# A nanobody against a methyltransferase DNA-binding domain, mutation by mutation

A tryptophan in a loop, with its broad aromatic ring, is the most distinctive residue of the site examined here. The target is a methylated-DNA-[protein]-cysteine S-methyltransferase DNA binding domain-containing protein from Planctomycetota, possibly just one domain of it. The binder is a nanobody, numbered sequentially along its chain rather than by an antibody scheme.

Target sequence: MASTRAAEVAEVLWELKRAGKVATYTAIARRAGFSAGANGRAMKACLKTIRRDWPHLQWWRAISDDKTVKAGGEQEGHLKEIGIEPSGDPQDGRASLIVEDEAVMNWEAAEETEAAELG

Starting nanobody: QVQLVESGGGLVQPGGSLRLSCAASRSLSSSTILGWYRQAPGKERESVASHLEGDPDYYADSVKGRFTISRDNAKNTVYLQMNSLKPEDTAVYYCTTLRIPLGEPSWGQGTQVTVSS

Predicted complex (target, then binder):
Amino acid sequence: MASTRAAEVAEVLWELKRAGKVATYTAIARRAGFSAGANGRAMKACLKTIRRDWPHLQWWRAISDDKTVKAGGEQEGHLKEIGIEPSGDPQDGRASLIVEDEAVMNWEAAEETEAAELG
Amino acid sequence: QVQLVESGGGLVQPGGSLRLSCAASRSLSSSTILGWYRQAPGKERESVASHLEGDPDYYADSVKGRFTISRDNAKNTVYLQMNSLKPEDTAVYYCTTLRIPLGEPSWGQGTQVTVSS
């Protein structure tokens, strides 16, 4: 059903959901063990499968590397709900996002926090 | 692997109702995503509804307000209540589960729903 690549991305999306964070295509692909491809093509393919099959995995937490979304689209709406707002007017139908560092997943910092809580 | 058995499909008139059931062979954890999908002839499979403990339920726009997903933990069973059925709801309906952390997804064999006058 899901490809191995899509399954690995699904695991990363689950990590993002638990942390309440977002991550770029490149960062997610690296975490999942592959390259996002030209213009994020490989990642977009994975996300299409996940969006179709597993909407609870919150495909919208994966943001393009240029940090833009389709203006007025479903992803923009979800990101607004967690406090990630578009900036300025859309360009060619895409809105630029204001993405604060604390909203972006940092696997190294998350591991350090988890260890401190256990230690 | 968990085994899934769907039931409750059949032929129904427009405006009618059906309740689909999906019995699981073992307990489903609260971190298991439970889904109902459908595939009509010549079309790609689409997600109809899904449930994850602690999240709002998901519904496709075409079924919002008419379909309800639910879970009975005591019976290890997932339901899809389908009301106000329309001919475009005609499809094979599949139950699926995905355990988190990711295990392999489990799928049933499907149950046919036909909405026809």

Every structure and binding outcome here comes from prediction, with nothing measured. Each trial mutates the best design so far, called the incumbent, and is compared with it. The first incumbent is the starting nanobody, which has no reliable placement on the target.

## Trial 1

The mutation is L to W at position 98, in CDR3, where the leucine has no dependable contacts. Predicted binding is essentially unchanged, and the incumbent stays. The new W98 does rest against the target's A10, W54 and L57, a hydrophobic patch that suits an aromatic ring, but this brings no overall gain.

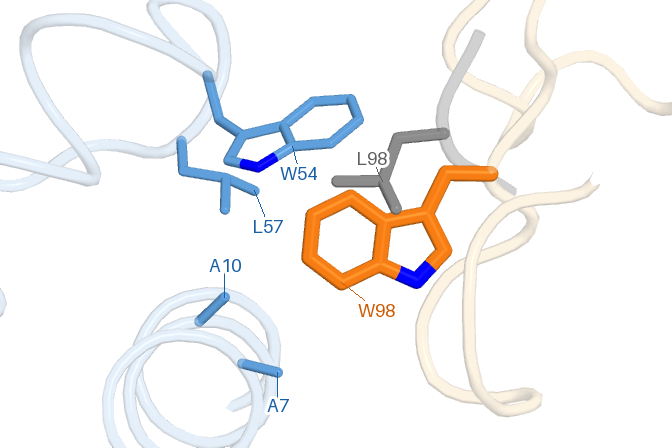
L to W at position 98 near target A7, A10, W54 and L57, with the old side chain gray, the new one orange and target residues blue. Dashes in these pictures mark polar contacts in a single prediction; the text follows the consensus of the predictions, so the two can differ.

## Trial 2

This trial combines S to I at position 50 and L to M at 52, in CDR2, with I to K at 100 and L to I at 102, in CDR3. None of the old residues has a known partner. The set is predicted to impair binding and is dropped. The variant cannot be placed reliably either, so contacts offer no explanation.

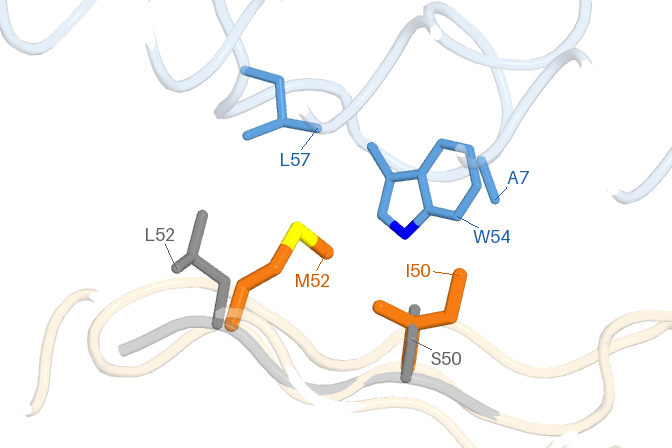
L to M at position 52 and S to I at 50, with the old binder laid onto the new pose near target A7, W54 and L57.

## Trial 3

The mutations are L to I at position 28 in CDR1, E to D at 53 in CDR2, and R to F at 99 and P to V at 105 in CDR3, all at residues without established contacts. Predicted binding stays about level, so the incumbent remains. Even with a new aromatic ring in CDR3, the nanobody finds no convincing pose.

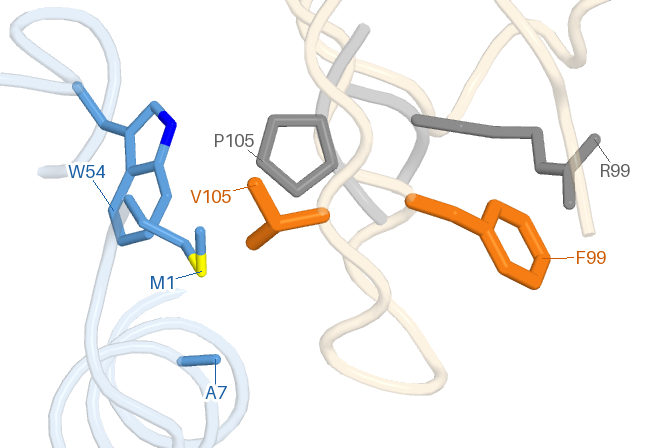
P to V at position 105 and R to F at 99, with target M1, A7 and W54.

## Trial 4

CDR3 receives P to L at position 101, replacing a rigid proline whose contacts are undefined. This makes little difference to predicted binding and is not kept. The binder's L101 lies against the target's W14, a reasonable partner for leucine, though the pairing is apparently not enough.

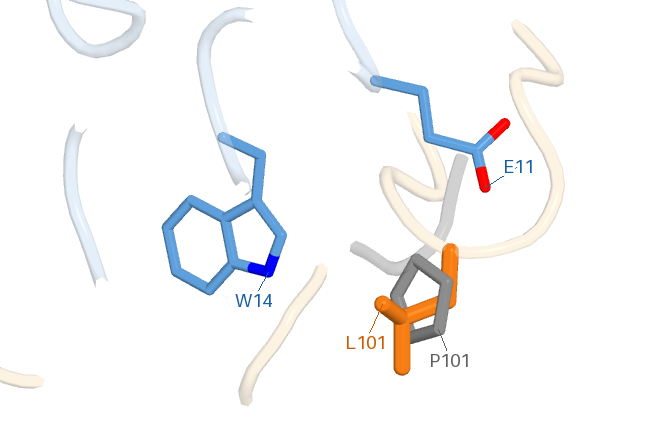
P to L at position 101, with target E11 and W14.

## Trial 5

Here L to G at position 52 in CDR2 accompanies T to M at 96 in CDR3. Neither old side chain can be assigned a contact. Together they are predicted to impair binding, and both are discarded. Glycine removes a hydrophobic side chain and loosens the backbone, but without a trustworthy pose the cause remains open.

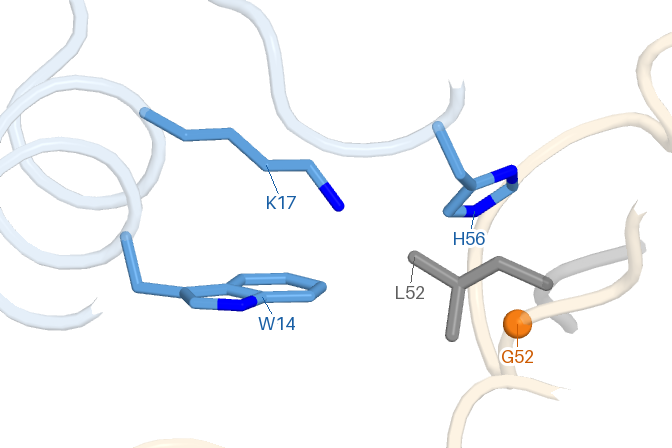
L to G at position 52, with target W14, K17 and H56.

## Trial 6

The binder takes S to R at position 50 and T to A at 96, replacing small hydroxyl-bearing residues with no known partners. The pair is predicted to impair binding, so the incumbent holds. Arginine brings bulk and charge while alanine removes a hydroxyl, but the uncertain pose cannot tell us which matters.

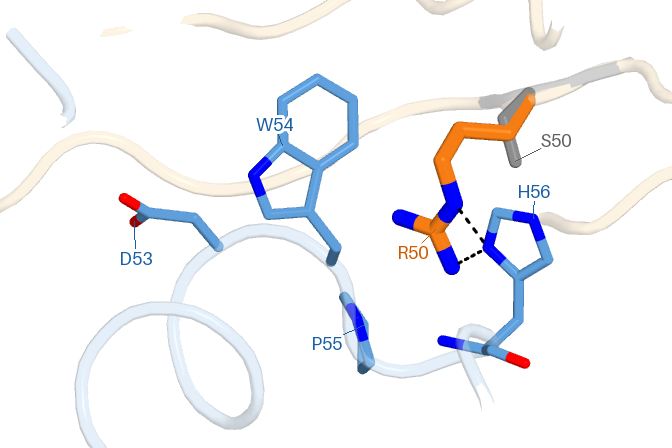
S to R at position 50, with the old binder laid onto the new pose near target D53, W54, P55 and H56.

## Trial 7

The same unplaced residues as in trial 5 change, now by L to Y at position 52 and T to V at 96. Predicted binding is much as before, and neither mutation is retained. The pose is still unresolved. This pair fares better than glycine with methionine, though either position could account for that.

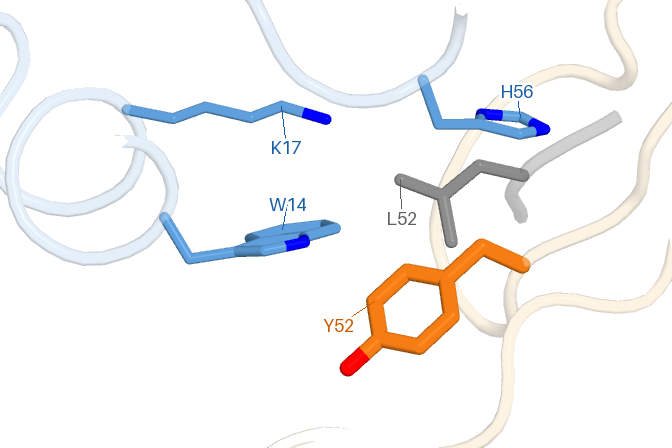
L to Y at position 52, with target W14, K17 and H56.

## Trial 8

The mutation is P to A at position 105, late in CDR3, where the proline has no assignable contact. The change is about neutral for predicted binding, and the incumbent stands. Alanine allows more backbone freedom, but no definite interface emerges.

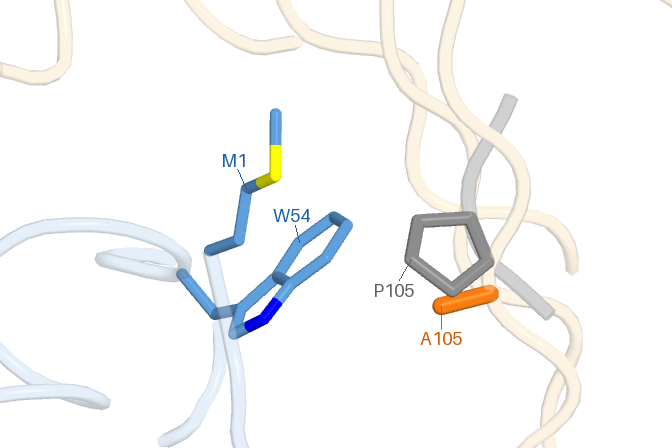
P to A at position 105, with target M1 and W54.

## Trial 9

L to D at position 98 puts a negative charge in place of the CDR3 leucine, whose partners are still undefined. It is predicted to impair binding and is rejected. The variant has no dependable pose. If this position faces the hydrophobic patch seen in trial 1, aspartate would plausibly lose water there with little compensation.

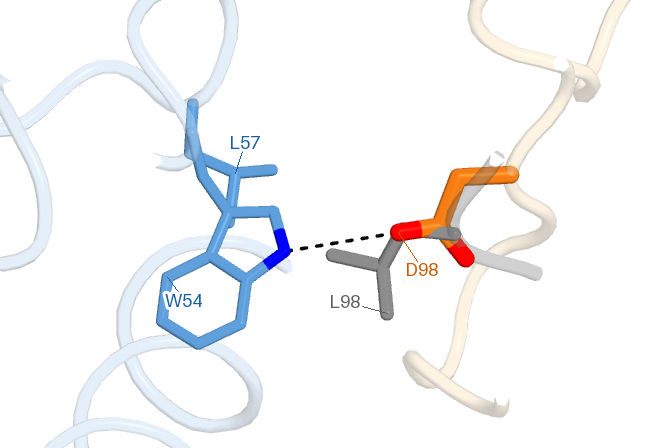
L to D at position 98, with target W54 and L57.

## Trial 10

L to F at position 52 in CDR2 comes with I to L at 100 in CDR3. Neither original residue has a settled contact. The pair is predicted to improve binding and becomes the incumbent.

The nanobody now has a credible pose. Its F52 packs against the target's W14 and H56 and makes a backbone hydrogen bond to H56, while its L100 also meets W14. Hydrophobic side chains from separate loops probably help by covering the same tryptophan, though neither mutation is tested alone.

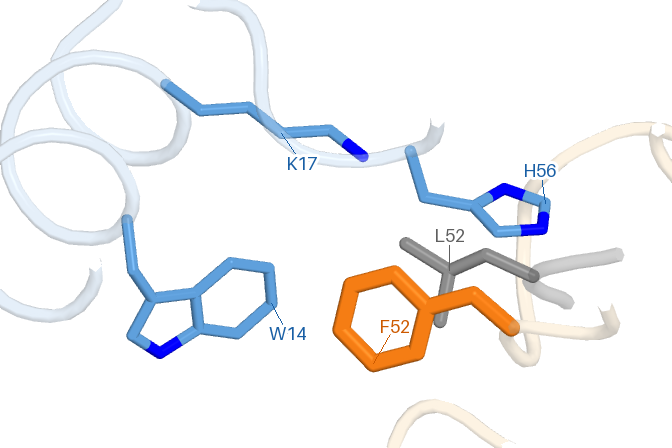
L to F at position 52, with target W14, K17 and H56.

## Trial 11

The mutation is L to F at position 98, where the leucine now leans on the target's W54. It is predicted to improve binding and joins the incumbent, alongside F52 and L100.

The binder's F98 keeps W54 and also reaches the target's helical A7 and A10, although binder P101 loses its packing against target E11. Alanines leave room for a flat ring, so the gain likely comes from fuller coverage of this patch. Tryptophan gave no gain here in trial 1, but it is larger and was tried in a different background.

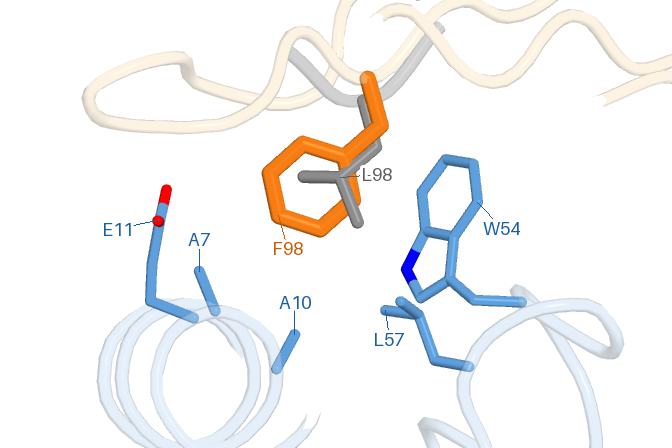
L to F at position 98, with target A7, A10, E11, W54 and L57.

## Trial 12

This trial makes I to F at position 33, S to G at 50, R to P at 99 and P to G at 101. In the incumbent, I33 of CDR1 nestles against target W54, H56 and L57, and S50 hydrogen-bonds to H56. The binder's R99 grazes target E11, and its P101 rests on W14.

The combination is predicted to impair binding severely and is dropped. No reliable pose survives. Crowding at 33, the missing hydroxyl at 50 or a reshaped CDR3 could each be responsible.

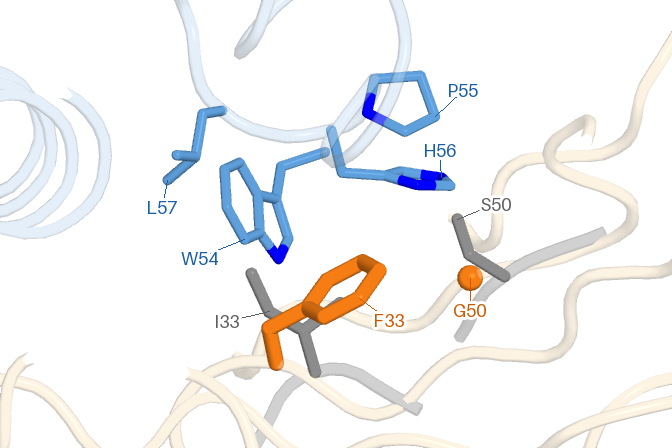
I to F at position 33 and S to G at 50, with target W54, P55, H56 and L57.

## Trial 13

G to R at position 103 replaces a CDR3 glycine that only brushes the target's E11. This mutation is predicted to impair binding sharply, and the incumbent stays. The pose becomes uncertain, despite the apparent appeal of arginine near glutamate. Perhaps the loop, with its present neighbors, cannot accommodate a long charged side chain.

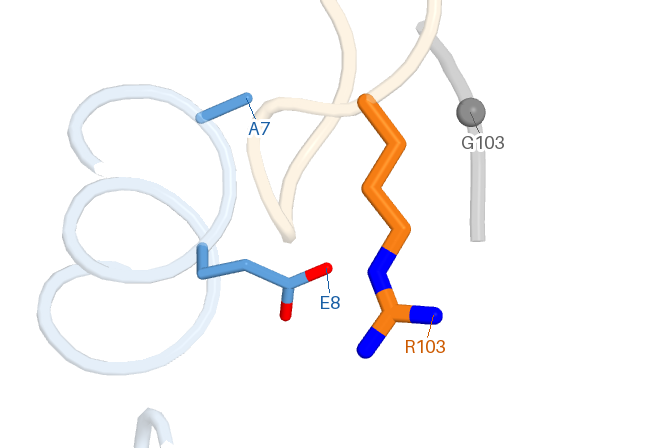
G to R at position 103, with the variant laid onto the earlier design's pose near target A7 and E8.

## Trial 14

The mutations are Y to W at position 58, F to A at 98, L to F at 102 and P to T at 105. The binder's Y58, in CDR2, lies against target P55, and its F98 covers A7, A10 and W54. Its L102 makes a backbone hydrogen bond to target E11, and its P105 touches W54.

The set is predicted to impair binding greatly and is discarded. The placement is lost. Stripping hydrophobic cover from target W54 is a plausible cause, but the other changes may contribute.

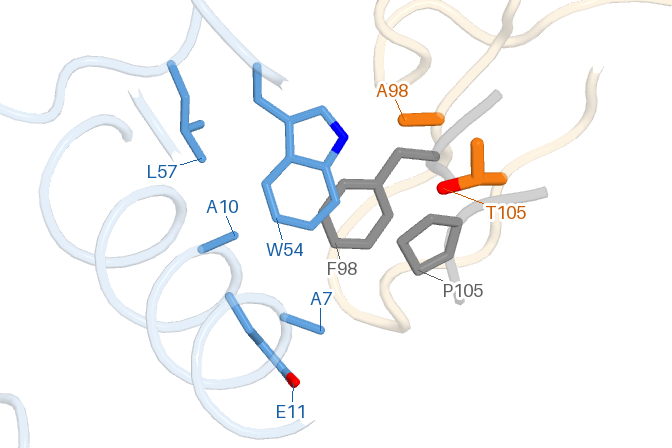
F to A at position 98 and P to T at 105, with target A7, A10, E11, W54 and L57.

## Trial 15

CDR2 takes S to Q at position 50, H to T at 51 and F to S at 52, while CDR3 takes F to Y at 98. The old CDR2 residues all hydrogen-bond to target H56, and F52 also packs against H56 and W14. The binder's F98 sits on target A7, A10 and W54.

These mutations are predicted to impair binding heavily, and none is kept. With no credible pose left, disruption around target H56 is a reasonable guess. The tyrosine cannot be judged separately.

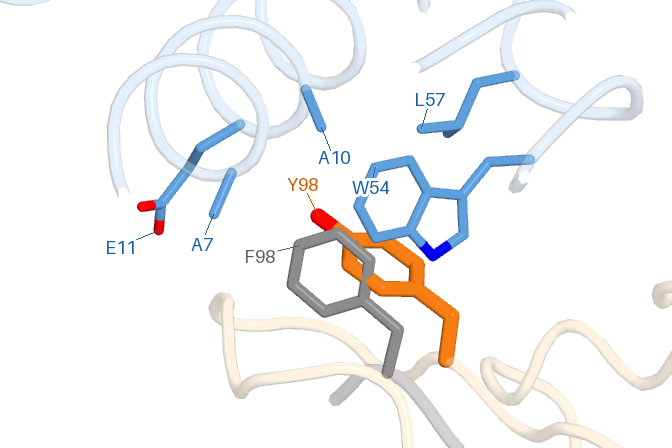
F to Y at position 98, with target A7, A10, E11, W54 and L57.

## Trial 16

The mutation is D to Q at position 55 in CDR2. This aspartate forms a salt bridge with the target's K17 and a hydrogen bond with its H56. The change is predicted to impair binding drastically, so the aspartate stays.

The variant has no dependable pose. Glutamine can still hydrogen-bond, but it is longer and uncharged, which suggests that a short acidic side chain matters here.

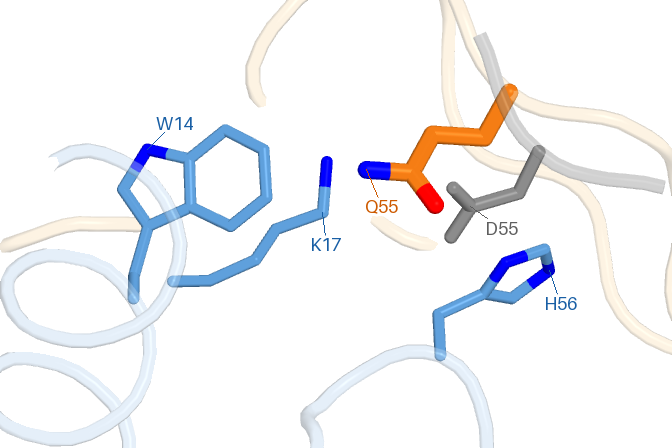
D to Q at position 55, with target W14, K17 and H56.

## Trial 17

CDR3 receives F to L at position 98, R to D at 99, G to R at 103 and P to E at 105. Beforehand, F98 covers target A7, A10 and W54, R99 and G103 just skim E11, and P105 lies against W54. The combination is predicted to improve binding greatly and becomes the incumbent.

The binder's R103 now packs along target A7, E8 and E11, forms a salt bridge with E11, and hydrogen-bonds to the backbone of R31 and A32. The restored L98 touches target A7 and W54. Binder L100 gains target A10 and L57 while leaving E11, and L102 loses its backbone hydrogen bond to E11. Binder D99 has no persistent target contact, and E105 packs against W54 despite sitting near the like-charged target D53.

The same arginine was very costly alone in trial 13, so its neighbors evidently matter. Less bulk at 98, removal of the positive charge at 99 or a freer backbone at 105 may let it reach its partners. No single mutation can take the credit.

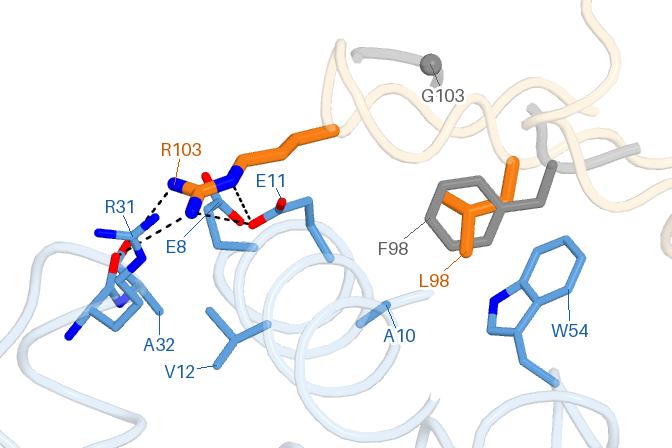
F to L at position 98 and G to R at 103, with target E8, A10, E11, V12, R31, A32 and W54.

## Trial 18

L to K at position 34 in CDR1 is paired with E to Q at 104 in CDR3. The leucine has no lasting target contact, and the glutamate only grazes target A7. Predicted binding hardly moves, and the incumbent is retained. The binder's K34 likewise makes no stable contact and its Q104 still just brushes A7, so both positions seem peripheral to the interface.

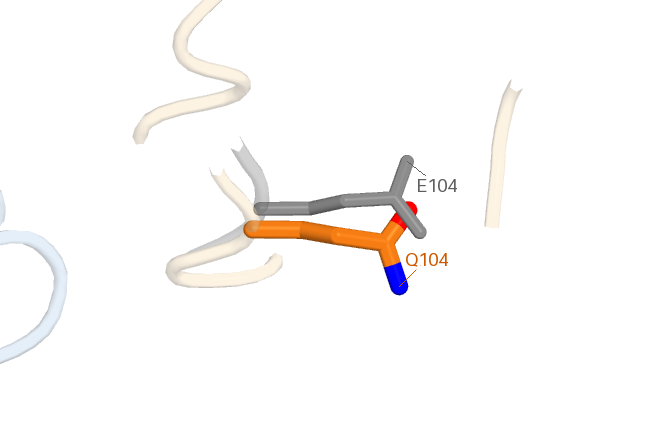
E to Q at position 104, with no target residue near enough to be drawn.

## The resulting design

The overall best is the design from trial 17, which has a confidently modelled interface and is predicted to bind far better than the start. It carries F52, D99, L100, R103 and E105, with position 98 back to its original leucine.

Final nanobody: QVQLVESGGGLVQPGGSLRLSCAASRSLSSSTILGWYRQAPGKERESVASHFEGDPDYYADSVKGRFTISRDNAKNTVYLQMNSLKPEDTAVYYCTTLDLPLREESWGQGTQVTVSS

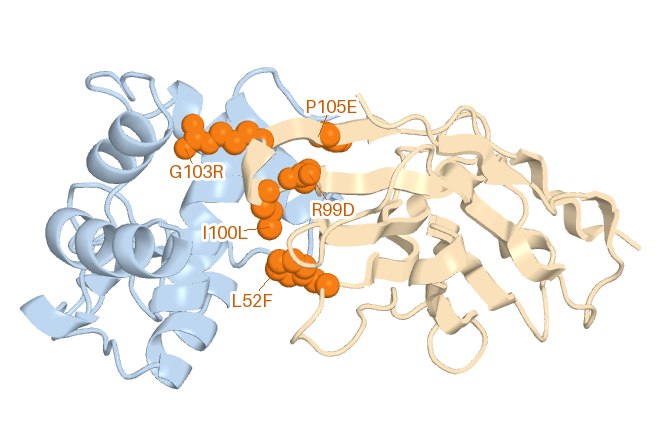
The whole final complex, with the target pale blue, the binder pale orange and side chains that differ from the start as orange spheres.

## What this target wants

The predictions favor hydrophobic cover over both target tryptophans. Binder F52, L100 and P101, joined by S31, surround target W14, while binder I33 and L98 meet W54, and Y58 rests on P55. Position 98 suits leucine or phenylalanine, depending on the rest of CDR3.

They also favor well-placed polar partners. A small hydroxyl at binder position 50 hydrogen-bonds to target H56, and aspartate at 55 engages both K17 and H56. Arginine at 103 pairs with target E11, but is favored only in the company of L98, D99 and E105. In the framework, binder Y37 hydrogen-bonds to the backbone of target D53, and R45 forms a salt bridge with that aspartate despite lying near target R52. Neither framework position was varied.

The predictions argue against replacing the binder's D55 with a neutral amide, putting an acid at 98, or adding arginine at 103 on its own. Less directly, they discourage shrinking the side chains at 52 and 98 to very small ones or replacing S50, since every combination that did so fared worse.